# Design review: a nanobody against a Lamiales S-protein homolog

The target was an S-protein homolog from Lamiales.

Target sequence: MKSHPIIETSLLLILLNGFITTPFVYSLTLFDCKIFLVNTSTKQTLSAHCQSTGEDVGKFTIAPKGSASFLSHVLVKRKTVASCSMTLGNLHGDFNVFDWDRDKGRCADNICMWQISEDGLSLLINNEQYVLQFRWP

Starting nanobody, numbered sequentially along the chain: EVQLVESGGGLVKPGGSLRLSCAASGFTFSDYDMFWFRQAPGKEREFVSAIFQSGDAFYADSVKGRFTISRDNAKNSLYLQMNSLRAEDTAVYYCVTTPSLDPDSKLYWGQGTLVTVSS

Computed backbone of the complex, before any changes:
């Protein structure tokens, strides 16, 4: 048999790792990053509608001092970005709450924790300190 | 002054259980989210669990199903029930909060309590 070992090896690895079970469900996932949205406003409800790499991950209505979370799948060979359209009282903005290239060295333990208030969006950097990343437009 | 005092650490065999406690003072405990972090020897601090003001609890994947976080706002106390302990759970465990809503607020850390899981 004329050998195409790279092609056959790749097909065998895909089959053994289950990539064929659901070809329309995902690209190969390296791991998941958990995104927390914590509303630290004492008065205003936070509304967020989020997407991860173009897939709708949900709408969240987060009461004052409340929280929500979702997963962003980090994919092989795709830029992974999660974005949310947010409203806090009269404030509105669209924010990248996860960007693999930006956050892979900042979000410890595959967790990106955001505190969101009238001052803007702050990210917990390396489990040490919240740092303001975005202001409201 | 913010104070966080952990207790309940000790030596336990694999498969055993421990319950950690944290007594909090110097802030309105019920107004803030509470966390457990840990640091194994030679490693960076890592997230273990959070309990938000809402009562929602979250866990690192490595402890999910084995650890349970809880709080008692009347006693200004945070707890971590640790079951099915493994050698890799050996660490100093820290009670953590941020009792400020400033956008650049720092985490406040307790002194820590040592948990050793060893045969």

All structures and binding effects described here were predicted by computation, and none was measured experimentally.

## Round 1: Lys106Tyr

Lys106, in the binder's CDR3, lay against target Gln129 and was mutated to tyrosine. The variant was a poorer predicted binder than the starting design. No reliable binding mode emerged, but the site may suit a flexible, positive side chain better than a ring.

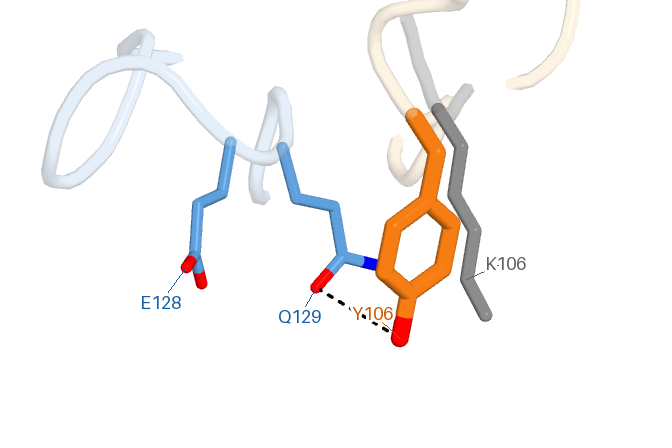
Lys106Tyr is shown with the old side chain in gray, the new one in orange, and target Glu128 and Gln129 in blue. These views use one predicted model apiece and draw its polar contacts as dashes; the text goes by what most predictions agree on, which may be fewer bonds.

## Round 2: Pro103Phe

Phenylalanine replaced CDR3 Pro103, which rested on target Asp119 and Leu132 and hydrogen-bonded through its backbone to target Ser122. Predicted affinity fell sharply. The complex could not be modelled with confidence; the larger ring may not have fitted, or the loop may have needed proline's rigidity.

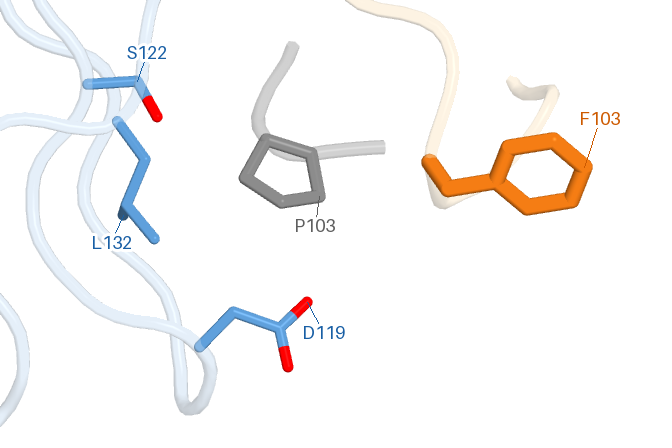
Pro103Phe is overlaid on the earlier design's pose, beside target Asp119, Ser122 and Leu132.

## Round 3: Phe35Leu

In CDR1, Phe35 packed against target Met113 and was changed to leucine. The mutation was predicted to be very harmful. It left no dependable structure to inspect, though losing a favorable contact between an aromatic ring and methionine is a plausible cause.

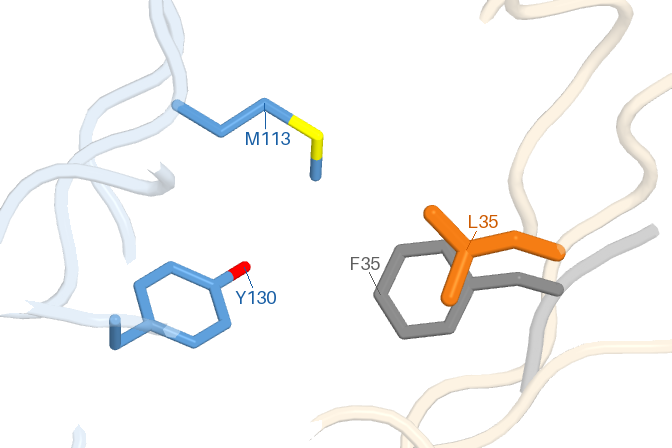
Phe35Leu appears with target Met113 and Tyr130.

## Round 4: Leu101Glu

CDR3 Leu101, in contact with target Thr40, became glutamate. This made a much poorer predicted binder, and the starting design remained the running best. The variant's placement was uncertain, perhaps because a charged group was costly to shield from water where a nonpolar one had sat.

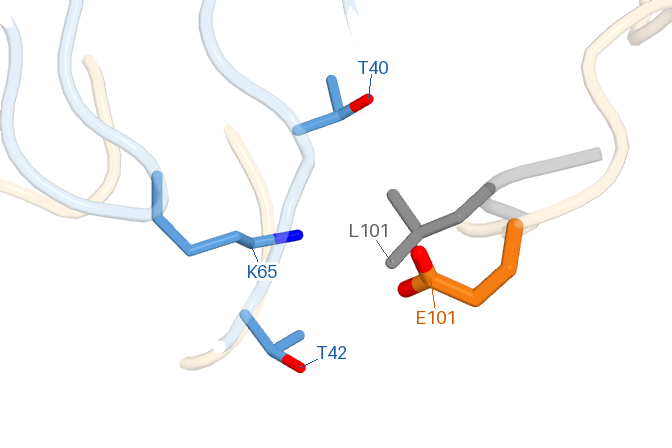
Leu101Glu is drawn with target Thr40, Thr42 and Lys65.

## Round 5: Asp104Asn

Asparagine replaced CDR3 Asp104, which hydrogen-bonded to the backbone of target Leu132 and, through its own backbone, to target Gln129. Predicted affinity rose greatly, and the variant became the running best. Asn104 kept only the bond to Leu132. The benefit probably came from shedding a negative charge while retaining a similar shape, since a neutral amide is easier to bury than a carboxylate.

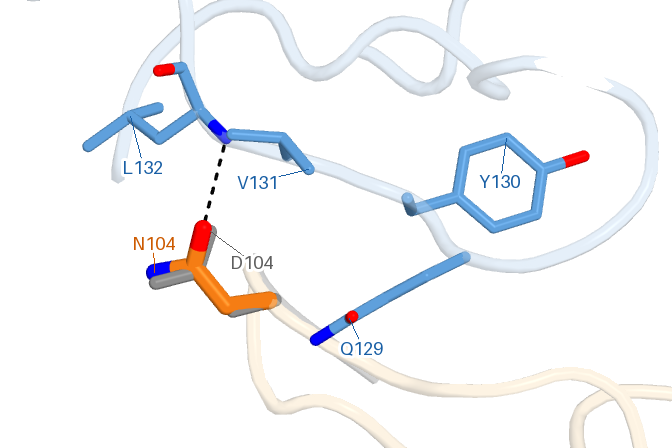
Asp104Asn is shown beside target Gln129, Tyr130, Val131 and Leu132.

## Round 6: Asn104Ser

The binder's new Asn104, bonded to the backbone of target Leu132, was shortened to serine. The result was a far poorer predicted binder than the running best. Serine kept that bond, so the contacts did not explain the loss. Neutrality alone seemed insufficient, and the amide's size or geometry may have mattered.

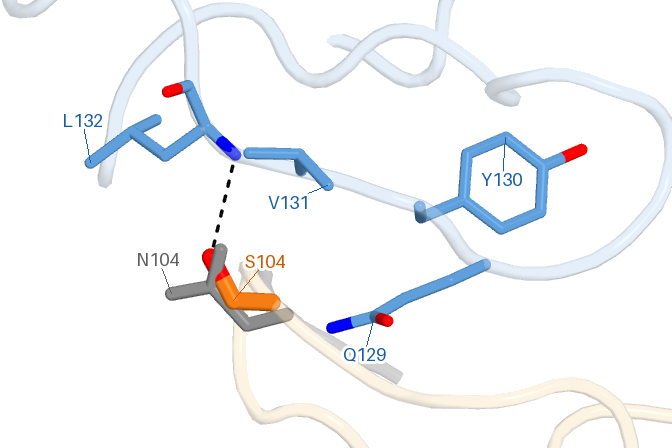
Asn104Ser appears alongside target Gln129, Tyr130, Val131 and Leu132.

## Round 7: Leu101Pro

In the running best, CDR3 Leu101 only grazed target Asp119, and it was mutated to proline. The change was predicted to be helpful and was carried forward with Asp104Asn. Proline made the same marginal contact, which suggests that it acted by steadying the loop while keeping the position nonpolar.

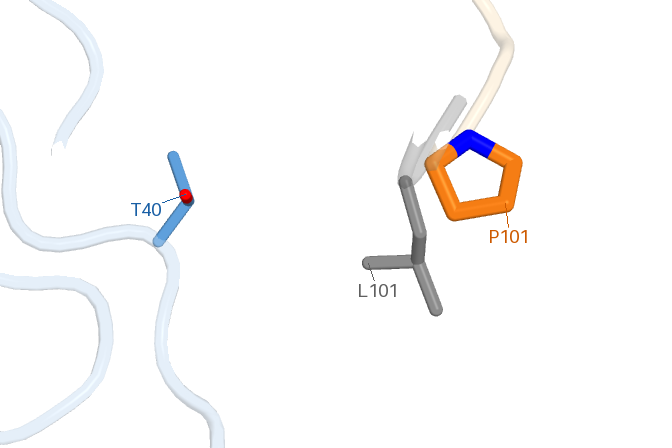
Leu101Pro is shown with target Thr40.

## Round 8: Pro101Asn

The binder's Pro101, just within reach of target Asp119, was exchanged for asparagine. Predicted affinity dropped steeply. The faint contact persisted, while binder Pro103 and Asn104 gained backbone hydrogen bonds to target Leu132 and Gln129, respectively, and binder Glu46 came near the like-charged target Asp109. That repulsion, or a looser and more polar loop, may have outweighed the added bonds.

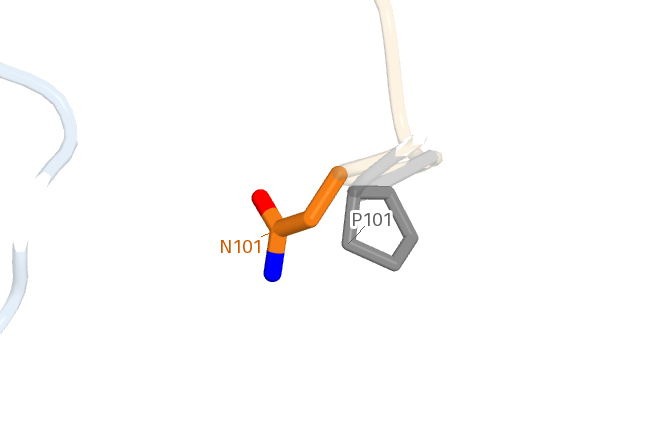
Pro101Asn is shown with no target residue close enough to draw.

## Round 9: Lys106Arg

Arginine took the place of CDR3 Lys106, which leaned on target Gln129. The swap was predicted to be harmless but offered no clear gain, so lysine stayed. Arginine only brushed target Glu128 and Gln129, suggesting that charge or flexibility counted for more here than close packing.

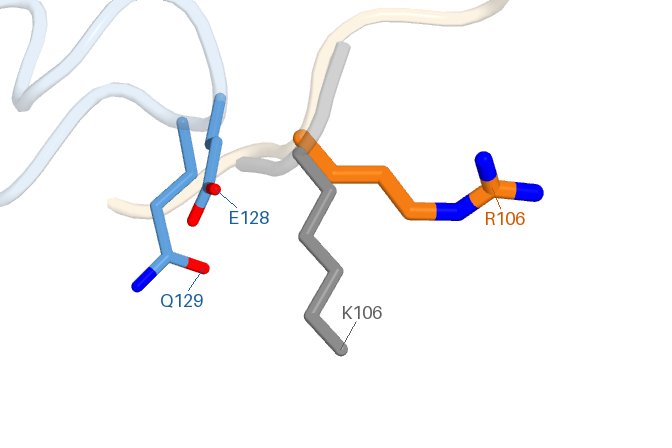
Lys106Arg is drawn beside target Glu128 and Gln129.

## Round 10: Thr98Trp

CDR3 Thr98 sat against target Tyr130 and was enlarged to tryptophan. The variant was a much poorer predicted binder. No trustworthy arrangement of the complex was found, possibly because the indole was too bulky for the space beside that tyrosine.

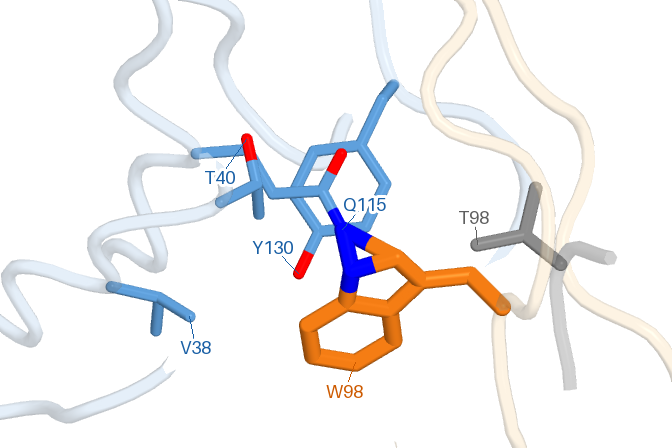
Thr98Trp appears with target Val38, Thr40, Gln115 and Tyr130.

## Round 11: Ser54Glu

Ser54 in CDR2, which lightly touched target Lys65 and Gly66, became glutamate. This was predicted to be strongly harmful. Glutamate packed against the lysine, but no salt bridge appeared, so the contact may not have repaid the cost of stripping water from the acid.

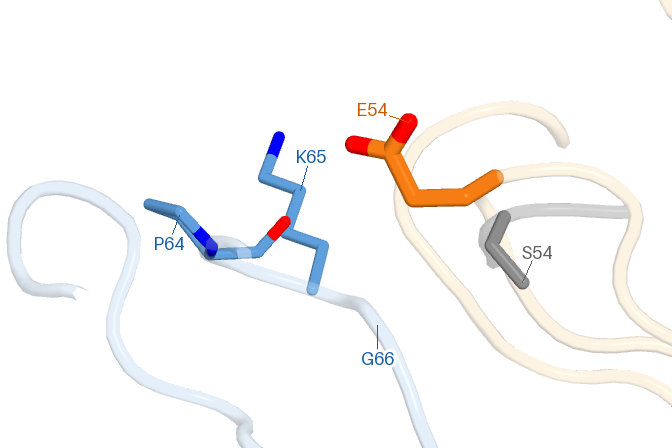
Ser54Glu is shown near target Pro64, Lys65 and Gly66.

## Round 12: Asp33Asn

CDR1 Asp33 made glancing contact with target Val38 and Gln115 and was mutated to asparagine. Predicted affinity was essentially unchanged, and the mutation was not kept. Asparagine grazed only Val38, while binder Asn104 regained its backbone bond to target Gln129. The charge at this lightly engaged position seemed to matter little.

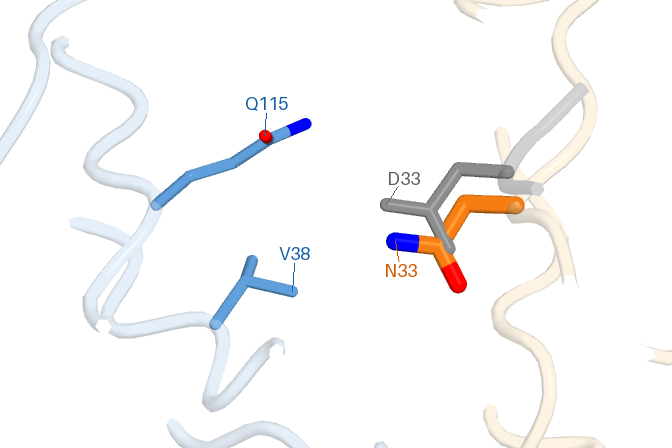
Asp33Asn is drawn with target Val38 and Gln115.

## Round 13: Phe58Tyr

Tyrosine replaced CDR2 Phe58, whose ring lay on target Lys34, Phe36 and Ile111. The variant was a comparable predicted binder, and phenylalanine was retained. Tyrosine packed against target Phe36 and Ser67 and hydrogen-bonded to the latter, while binder Lys64 approached target Lys34. The new bond may have been offset by altered packing and repulsion between the lysines.

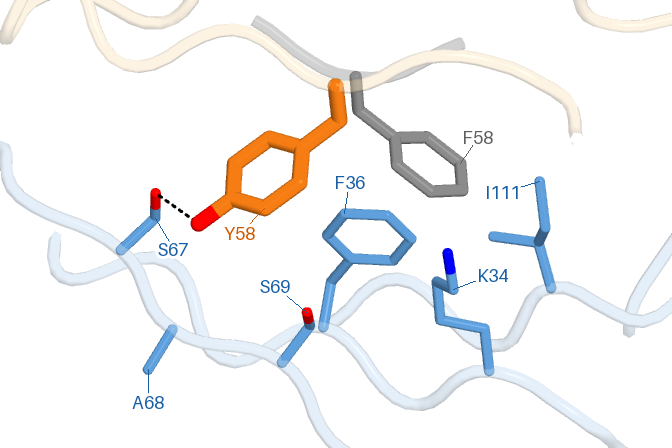
Phe58Tyr appears among target Lys34, Phe36, Ser67, Ala68, Ser69 and Ile111.

## Round 14: Thr98Gly

CDR3 Thr98, the neighbor of target Tyr130, was reduced to glycine. Predicted affinity fell a long way. Glycine held no stable target contact, and binder Leu107 lost its packing against target Asn127. Binder Lys64 also neared target Lys34, although binder Asn104 gained a backbone bond to target Gln129. Together with the tryptophan result, this suggested a space best filled by a small side chain.

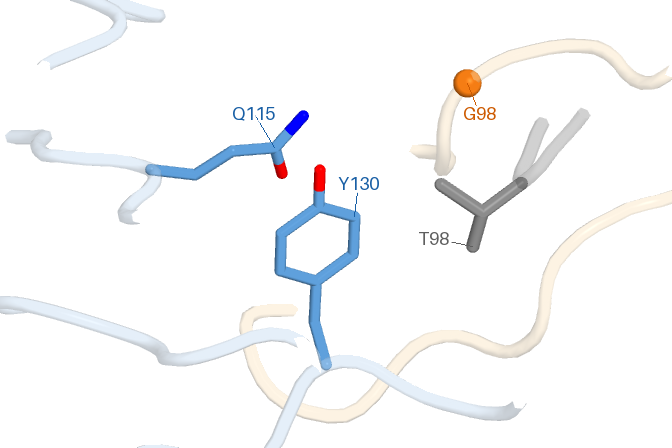
Thr98Gly is shown beside target Gln115 and Tyr130.

## Round 15: Ser105Gly

CDR3 Ser105, paired backbone to backbone with target Tyr130, was changed to glycine. The mutation was predicted to be harmful. The pairing survived and binder Asn104 gained a backbone bond to target Gln129, but binder Leu107 no longer rested on target Asn127. Glycine's flexibility may have made this stretch harder to hold in its bound shape.

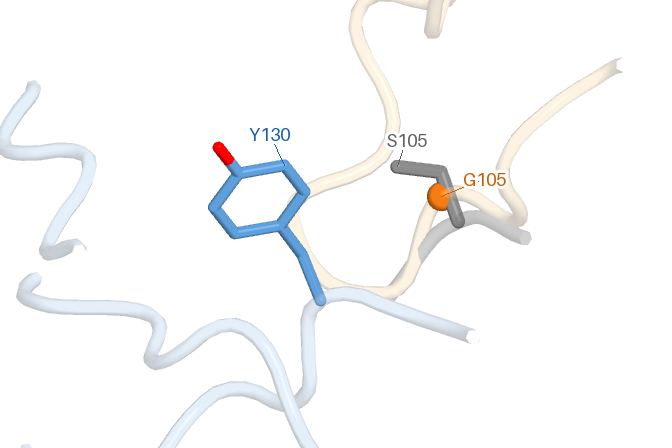
Ser105Gly is drawn with target Tyr130.

## Round 16: Gln53Val

Gln53 in CDR2 packed against target Lys65 and was mutated to valine. The variant was a better predicted binder and became the running best. Valine preserved the packing, and the backbone of binder Asp31 gained a hydrogen bond to the same lysine. A compact nonpolar group may have supported the lysine's hydrocarbon stem while leaving room for that bond.

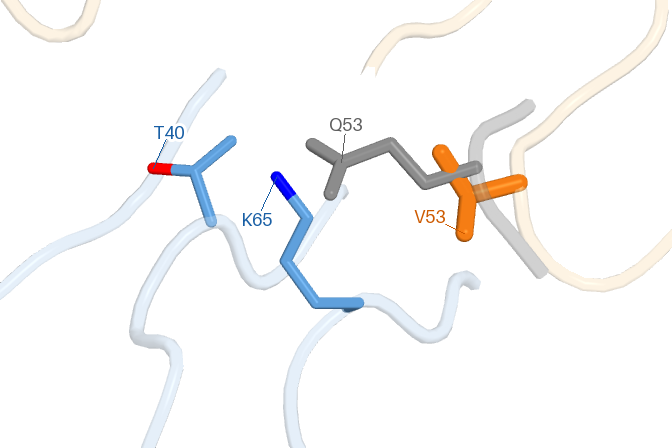
Gln53Val appears with target Thr40 and Lys65.

## Round 17: Pro103Glu

Glutamate replaced CDR3 Pro103, which still contacted target Asp119 and Leu132 and bonded through its backbone to target Ser122. A large fall in predicted affinity followed. The binding mode was unresolved. Repulsion from Asp119 may have contributed, but the similar result with phenylalanine pointed to a need for proline's shape and rigidity.

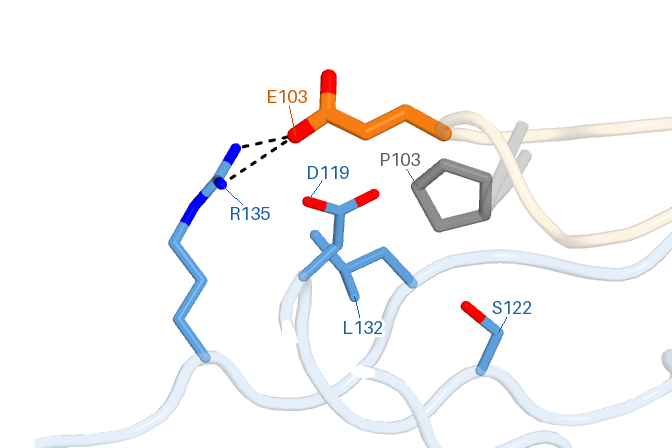
Pro103Glu is shown with target Asp119, Ser122, Leu132 and Arg135.

## The best design and what the predictions favored

The best variant in the series carried Gln53Val, Leu101Pro and Asp104Asn. It was a far better predicted binder than the starting design, with a confidently modelled interface.

Final sequence: EVQLVESGGGLVKPGGSLRLSCAASGFTFSDYDMFWFRQAPGKEREFVSAIFVSGDAFYADSVKGRFTISRDNAKNSLYLQMNSLRAEDTAVYYCVTTPSPDPNSKLYWGQGTLVTVSS

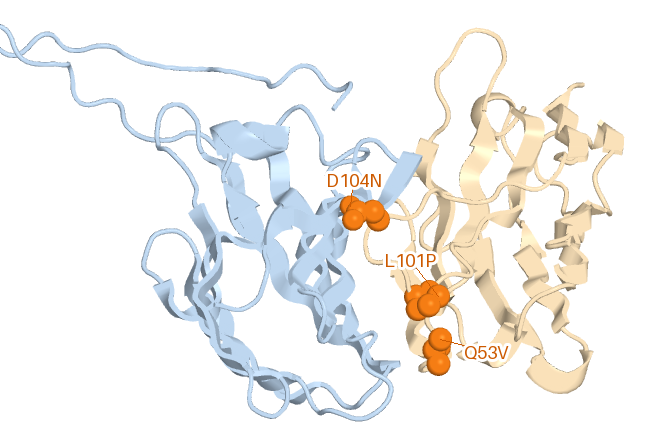
The whole final complex is shown with the target in pale blue, the binder in pale orange, and side chains that differ from the start as orange spheres.

The predictions favored a well-ordered CDR3 running along the target strand from Glu128 to Leu132. Binder Ser105 and Leu107 paired with its backbone, and Leu107 also packed against target Leu124, Asn127, Glu128 and Tyr130. Among the residues tried, the loop did best with the small threonine at 98, rigid prolines at 101 and 103, asparagine's neutral amide at 104, serine at 105, and either lysine or arginine at 106.

Beyond CDR3, the modelled interface was largely aromatic. Binder Phe37 met target Asn127, binder Phe47 met target Asp109 and Ile111, and binder Phe52 covered target Phe36, Val38, Ser67 and Met113, although none of these three was varied. The predictions accepted phenylalanine or tyrosine at binder position 58, and preferred phenylalanine to leucine at 35 and valine to glutamine at 53.

They disfavored glutamate at binder positions 54, 101 and 103, large rings at 98, 103 and 106, glycine at 98 and 105, asparagine at 101, and aspartate or serine at 104. Extra hydrogen bonds did not reliably raise predicted affinity, and side-chain fit and loop shape appeared to be better guides.